Mutating a minibinder against an AhpD family protein

The binder covered a largely helical surface, with charged and polar side chains among small hydrophobic patches, on an alkylhydroperoxidase AhpD family core domain-containing protein from Neisseriaceae. All structures and outcomes here were computed rather than measured, and real binding may differ.

Target sequence: MRKREPARLDFNEIGKRYDNVIRQVEGLLAENTIEPKLRELVKIRAAQINGSLFHVDKHVKLAKSLGEQELRLHHLSIWYDSDLFSDRERAALQWTELLTKLCGHGVSRKDYDYIKDFFSEEELVDLSFIIATANSRHRLAAAFLPEVGVEDNWLGFTK

Starting binder, 66 residues: SEQAEYWRLRLRIMLNAMDDEGIESPEVRRARAALAEAEATGEAPDREIYRKVDQFHIEEGPPVHF

Predicted complex (target, then binder):
């Protein structure tokens, strides 16, 4: 069985001055127009796309602590074919795909006009900052490989 | 509400992390009391108490991310 590589640099301590500001941003995002369970779904989906096991592990646990259903979490990586997500949730997940994968072409006018049917201007900006901030966390984790599950005791998860 | 539940969860996680590190302060003690009241009533913790301990946690606590 393949063993996961140990954590690399302790980037949160070395870069504490940057991390403190990002944590303040996350504090603001905790009080915005997007409902908490949807915030967790989009964070999980972005983490799946970016291949961040650390963030998939953490945010699935947070989603479950908020009452998220196991079957919805299992469908999330294939959400497009699933009937378990509302139209609002599907729109947010599509937005997550667009802002995470970007592909050098940005976001088309068609896709921008579509999302506006589901989110007000304030909601769309809030959703976009949630996704962008999550992506920044995923990139740091990809480089420095923080240990998965180190926060379990704090999250209320024990083996 | 969903948001109230999230604020209780977030506060609980922050306090657990500070407890694990043995960190005490007026902010932490006040927040612990606010969480206990919020859990008993099902309401969100007092917003000012929450914001003050959140700032203290950022400055003095372990790096818990959300």
């Amino acid at each position: 069985m393949r063993k996961r590589e140990p954590a690399r640099l302790d980037f949160n301590e070395i870069g504490k001055r940057y991390d403190n500001v990002i944590r303040q941003v996350e504090g603001l995002l905790a009080e915005n127009t997007i409902e908490p369970k949807l915030r967790e779904l989009v964070k999980i989906r972005a983490a799946q796309i970016n291949g961040s096991l650390f963030h998939v592990d953490k945010h699935v646990k947070l989603a479950k602590s908020l009452g998220e259903q196991e079957l919805r979490l299992h469908h999330l990586s294939i959400w497009y074919d699933s009937d378990l997500f509302s139209d609002r949730e599907r729109a947010a997940l599509q937005w997550t795909e667009l802002l995470t994968k970007l592909c050098g072409h940005g976001v088309s006018r068609k896709d921008y006009d579509y999302i506006k049917d589901f989110f007000s201007e304030e909601e769309l900006v809030d959703l976009s900052f949630i996704i962008a901030t999550a992506n920044s966390r995923h990139r740091l984790a990809a480089a420095f490989l923080p240990e998965v599950g180190v926060e379990d005791n704090w999250l209320g998860f024990t083996k | 509400s969903e948001q109230a539940e999230y604020w209780r969860l977030r506060l609980r996680i922050m306090l657990n992390a500070m407890d694990d590190e043995g960190i005490e302060s007026p902010e932490v003690r006040r927040a612990r009391a606010a969480l206990a009241e919020a859990e008993a009533t099902g309401e969100a913790p007092d917003r000012e108490i929450y914001r003050k301990v959140d700032q203290f946690h950022i400055e003095e606590g372990p790096p818990v991310h959300f």

The binder's first helix ran from target P36 to W154, while its third helix and tail lay around target R23. Each step was compared with the working design, the best binder so far, and only improvements were carried forward.

The first step, R10->D, replaced an arginine resting against target A30. This binder was predicted to underperform the working design. It could not be placed reliably, so repulsion from nearby target E26 was only a possible cause.

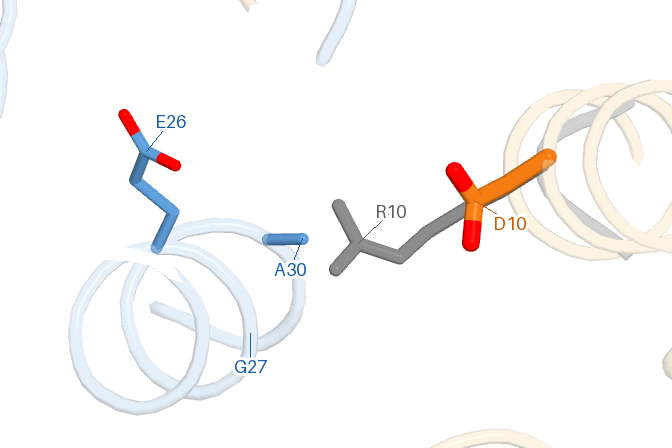
R10->D, with the old side chain gray, the new one orange, and target E26, G27 and A30 blue. Here and below, any dashes link polar atoms that lie close in one sampled model; the text follows the consensus of the predictions, so the two can differ.

R30->E changed a second-helix residue with no lasting target contact. In predicted binding, the variant matched the working design. The glutamate also stayed clear of the target, probably explaining why the charge reversal mattered little.

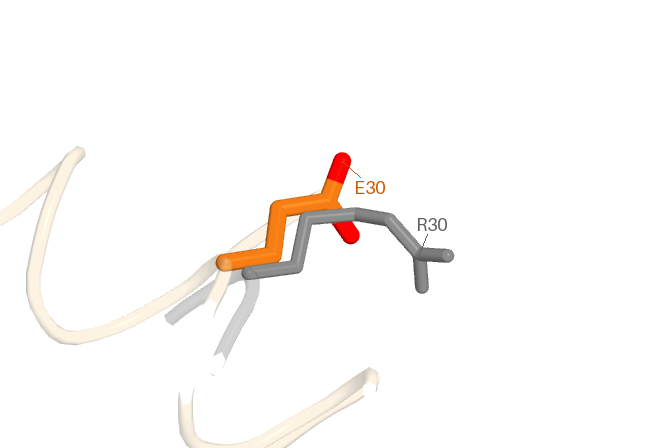
R30->E, with no target residue close enough to draw.

H57->S replaced a third-helix histidine whose backbone and side chain hydrogen-bonded to target R23. The modelled hold tightened, and the mutation was kept. Serine preserved both interactions, while another backbone bond to R23 shifted from binder I58 to V64. A smaller side chain may have let the arginine settle better.

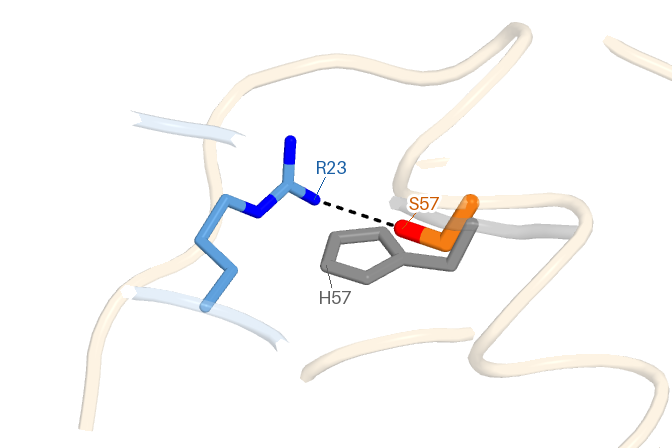
H57->S beside target R23.

S57->N then exchanged that serine, bonded to target R23, for an amide. Predicted binding stayed flat. Asparagine bonded similarly, although binder V64 and F66 lost backbone bonds to target R23 and E26. Either small, neutral polar residue seemed to serve.

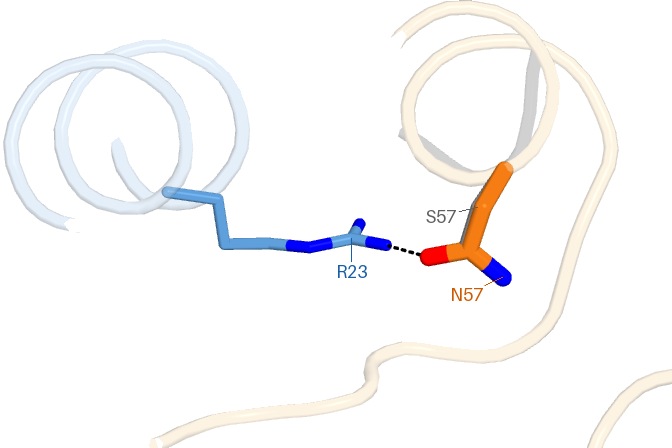
S57->N beside target R23.

Q3->T shortened a first-helix residue that hydrogen-bonded to target R39 and the A30 backbone. The resulting binder was expected to match the working design. Threonine made no stable contact, but binder Y6 picked up a bond to R39, perhaps compensating.

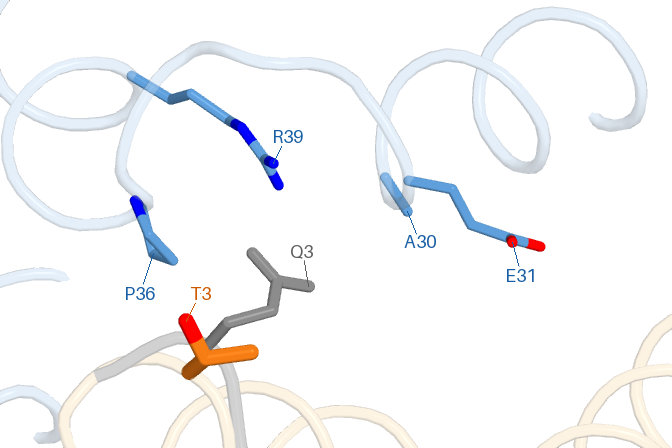
Q3->T near target A30, E31, P36 and R39.

Q3->N, Q55->G and F66->I came together. Binder Q3 had bonded to target A30 and R39, third-helix Q55 had grazed target Q24, and the backbone of terminal F66 had bonded to target E26 and K43. In the prediction, this set fell far below the working design. No dependable placement emerged. Glycine may have weakened the helix, but no single mutation could be blamed.

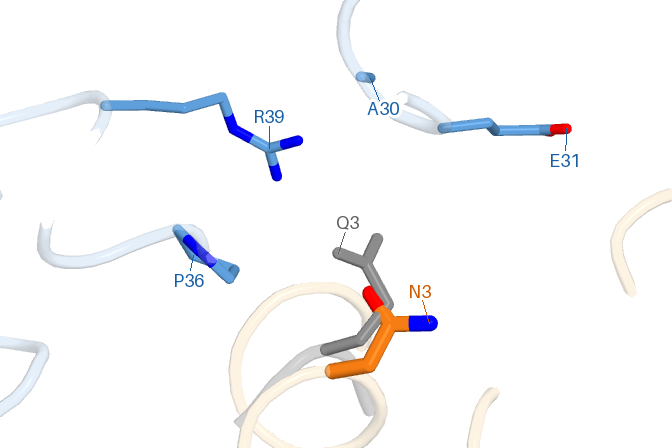
Q3->N near target A30, E31, P36 and R39.

P63->W replaced a tail proline that brushed target D19, R23, E151 and W154. The predicted hold loosened greatly. Tryptophan lay against target N12, D19 and R23 and hydrogen-bonded to D19, but binder H65 lost its contacts with D19, and binder D20 its bond to target N153. Losing proline's rigidity, or adding bulk, may have disturbed the tail.

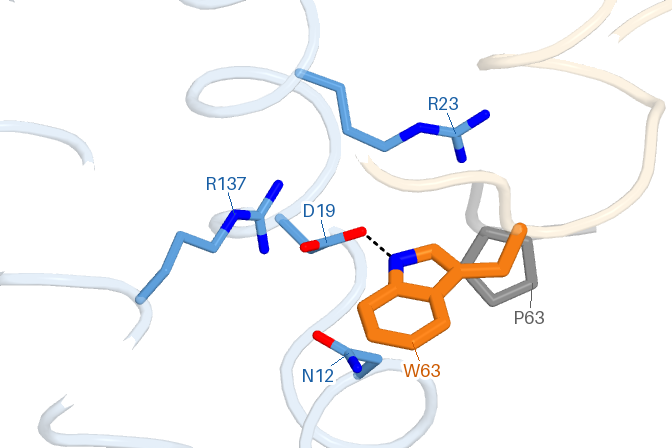
P63->W among target N12, D19, R23 and R137.

S57->D put an acid in place of the serine bonded to target R23. Computed binding went down sharply. A salt bridge to R23 replaced the hydrogen bonds, while binder I58 left target Q24 and binder F66 lost its bond to target E26. Hydrogen-bond geometry apparently mattered more here than opposite charge.

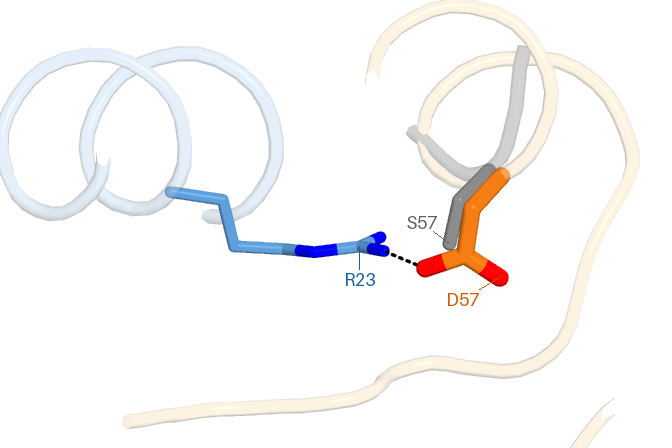
S57->D beside target R23.

D54->N neutralized a third-helix residue that only skimmed target G27. This binder was predicted to outperform the working design and replaced it. Asparagine also only skimmed G27; binder Y6 gained contact with target R39, while bonds to target A30 and E26 were lost. The contacts offered no clear explanation, though removing a charge near target E26 may have helped.

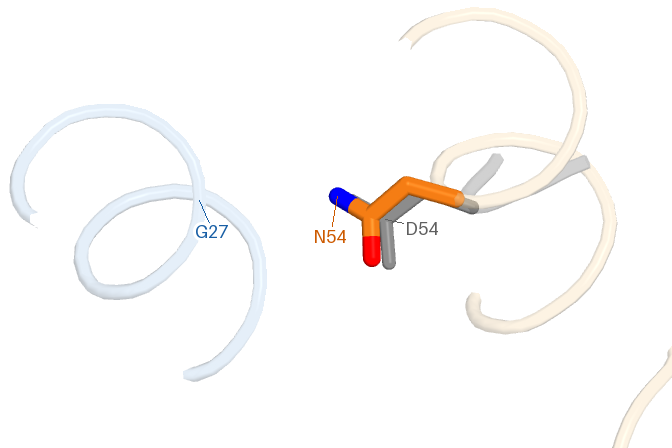
D54->N beside target G27.

E5->R, I58->R and P63->Q spanned the first helix, third helix and tail. The glutamate had grazed target L66, the isoleucine had covered target N20, R23 and Q24, and the proline had touched target N12. Together they ranked far below the working design in predicted binding. Binder R5 bonded to target S65 and binder Q63 to target N12 and D19, but R58 kept only target Q24. Binder S57, P62 and V64 lost bonds to target R23, a plausible cause that could not be assigned to one mutation.

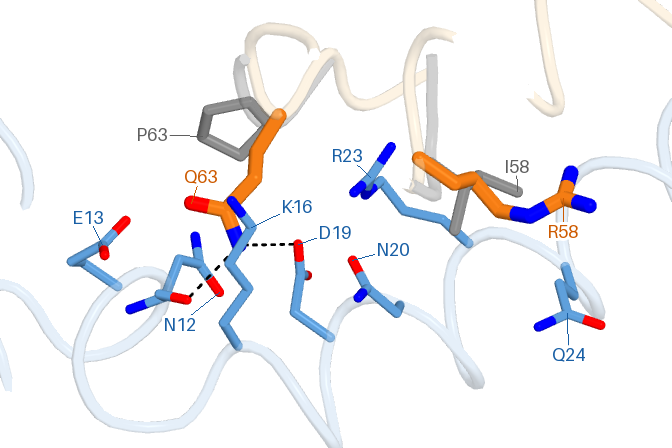
P63->Q and I58->R near target N12, K16, D19, N20, R23 and Q24.

The next step combined Q3->R, D20->E and N54->Y. Binder Q3 had rested on target P36, first-helix D20 had bonded to target N153 and W154, and N54 had skimmed target G27. The modelled hold tightened, and all three were kept. R3 hydrogen-bonded to the backbone of target loop residues N32, T33 and I34, despite lying near positive target R39. Y54 packed against target R23 and G27 and bonded to their backbones, while E20 retained target W154. The new backbone bonds probably helped, although this step alone could not divide the credit.

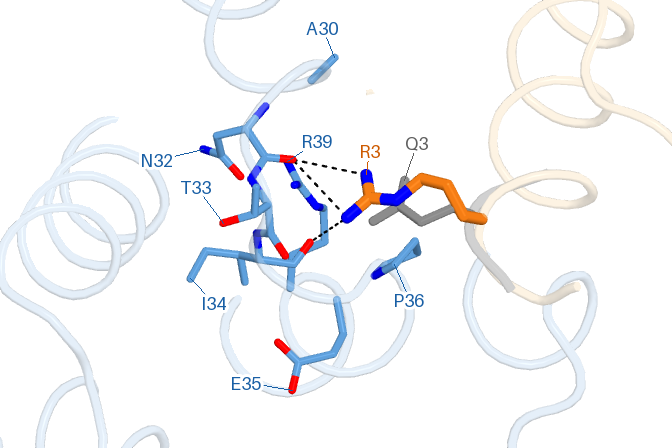
Q3->R near target N32, T33, I34, P36 and R39.

E2->L replaced a first-helix glutamate that touched target P36 and K37 and bonded to the K37 backbone. Expected binding stayed level. Leucine lay against target K37 and L66, perhaps trading a polar interaction for comparable hydrophobic contact.

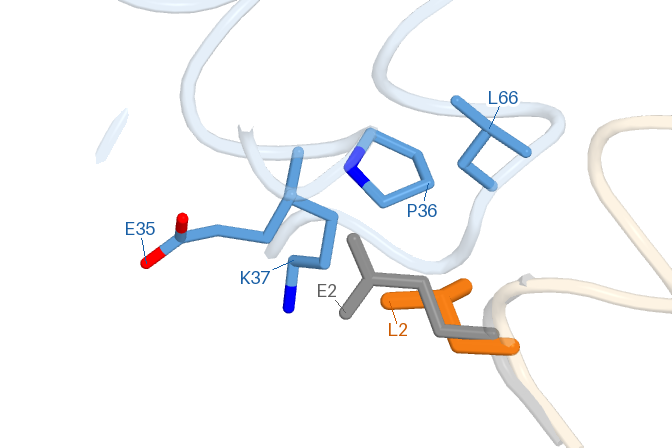
E2->L near target E35, P36, K37 and L66.

A17->P altered a first-helix alanine seated against target W154. This binder was predicted to underperform the working design by a wide margin. Proline still touched W154, but binder I13 no longer did, and binder R3 lost its bond to target N32. Lacking a backbone amide hydrogen, proline probably distorted the helix.

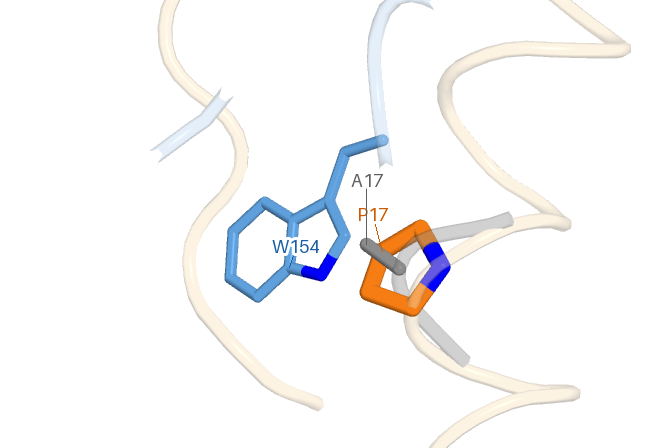
A17->P beside target W154.

Y54->K removed the tyrosine that packed and bonded along target R23 and G27. Its computed standing was far below the working design. Lysine scarcely reached G27, and binder Y6 and H65 lost bonds to target A30 and R137. A flat ring apparently suited the space over glycine, and positive charge near R23 may have added a penalty.

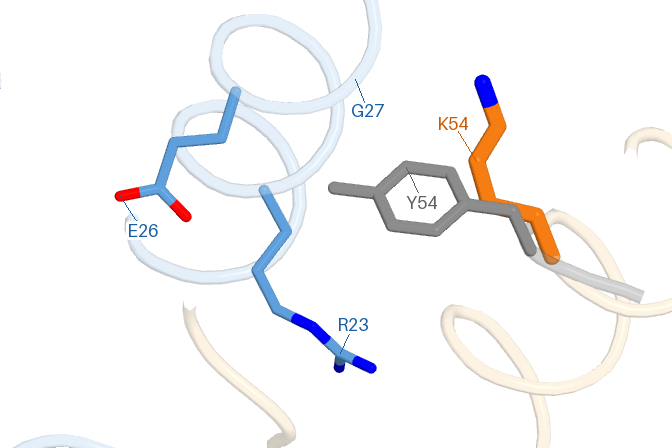
Y54->K near target R23, E26 and G27.

R3->E reversed the charge of the residue bonded to target N32, T33 and I34. The predicted hold loosened. Glutamate merely brushed target P36, and binder E2 lost its bond to target K37. Arginine's reach and hydrogen-bond donors seemed to outweigh any repulsion from target R39.

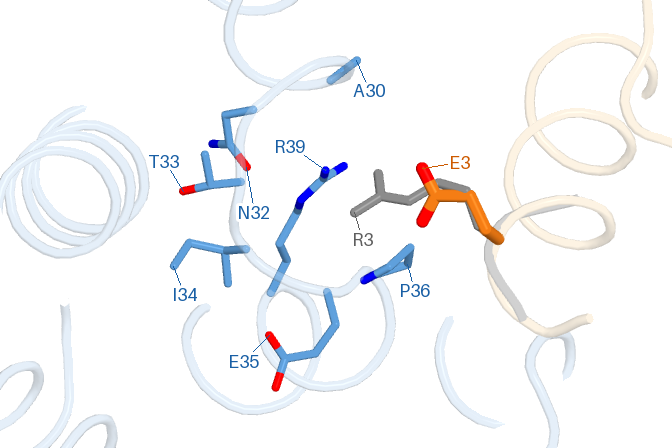
R3->E near target N32, T33, I34, P36 and R39.

E20->D reverted the glutamate that touched and bonded to target W154. Modelled binding stayed flat, so E20 remained. Aspartate kept both interactions and added a bond to target N153, suggesting that the earlier triple mutation owed little to position 20.

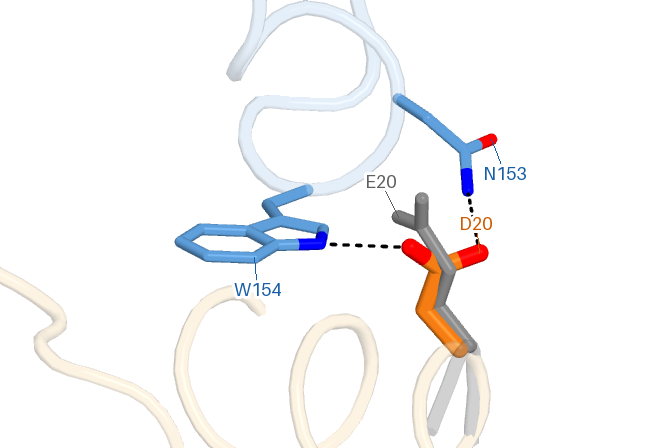
E20->D beside target N153 and W154.

Y54->D restored the starting residue in place of the tyrosine lying on target R23 and G27. This binder was expected to underperform the working design. Aspartate made no lasting contact, and binder R3 and Y6 lost bonds to target I34 and A30, again suggesting that tyrosine helped seat the binder.

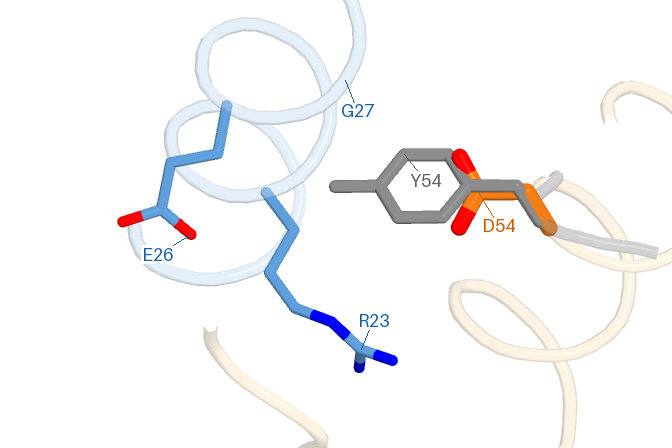
Y54->D near target R23, E26 and G27.

Y6->E, E20->V and Y54->M were applied together. First-helix Y6 had bonded to target A30 and packed against A30, P36 and R39; E20 had engaged target W154, and Y54 target R23 and G27. The set stood far below the working design in predicted binding. E6 formed a salt bridge with target R39, and all three positions kept some packing, but their former hydrogen bonds vanished. Those losses and the missing rings probably contributed, in unknown shares.

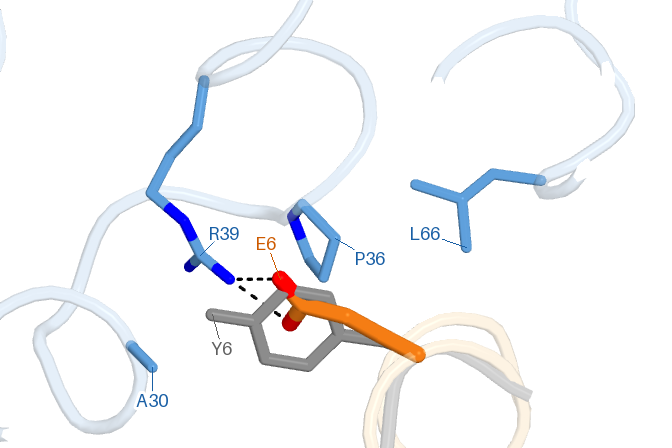
Y6->E near target A30, P36, R39 and L66.

The best design carried Q3->R, D20->E, D54->Y and H57->S. It had a confidently modelled interface and was predicted to bind far better than the start.

Final sequence: SERAEYWRLRLRIMLNAMDEEGIESPEVRRARAALAEAEATGEAPDREIYRKVYQFSIEEGPPVHF

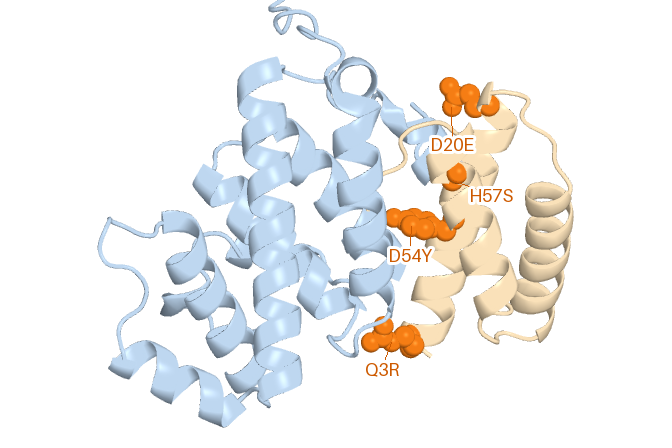
The final complex, with the target pale blue, the binder pale orange and side chains differing from the start as orange spheres.

The predictions favored a long hydrogen-bond donor at binder position 3, reaching the target loop from N32 to I34, and tyrosine at 54, over target R23 and G27. They favored a small, neutral polar residue at 57 and accepted either acid at 20. Binder Y6 against target A30 and P36, I13 and A17 against target W154, and I58 and the tail around target R23 carried much of the remaining interface, although most were not tested alone. The predictions disfavored acids at 3, 10, 54 and 57, lysine at 54, proline at 17 and tryptophan at 63. Overall, they rewarded bonds to the target backbone and an intact network around target R23, while a new salt bridge was no assurance of improvement.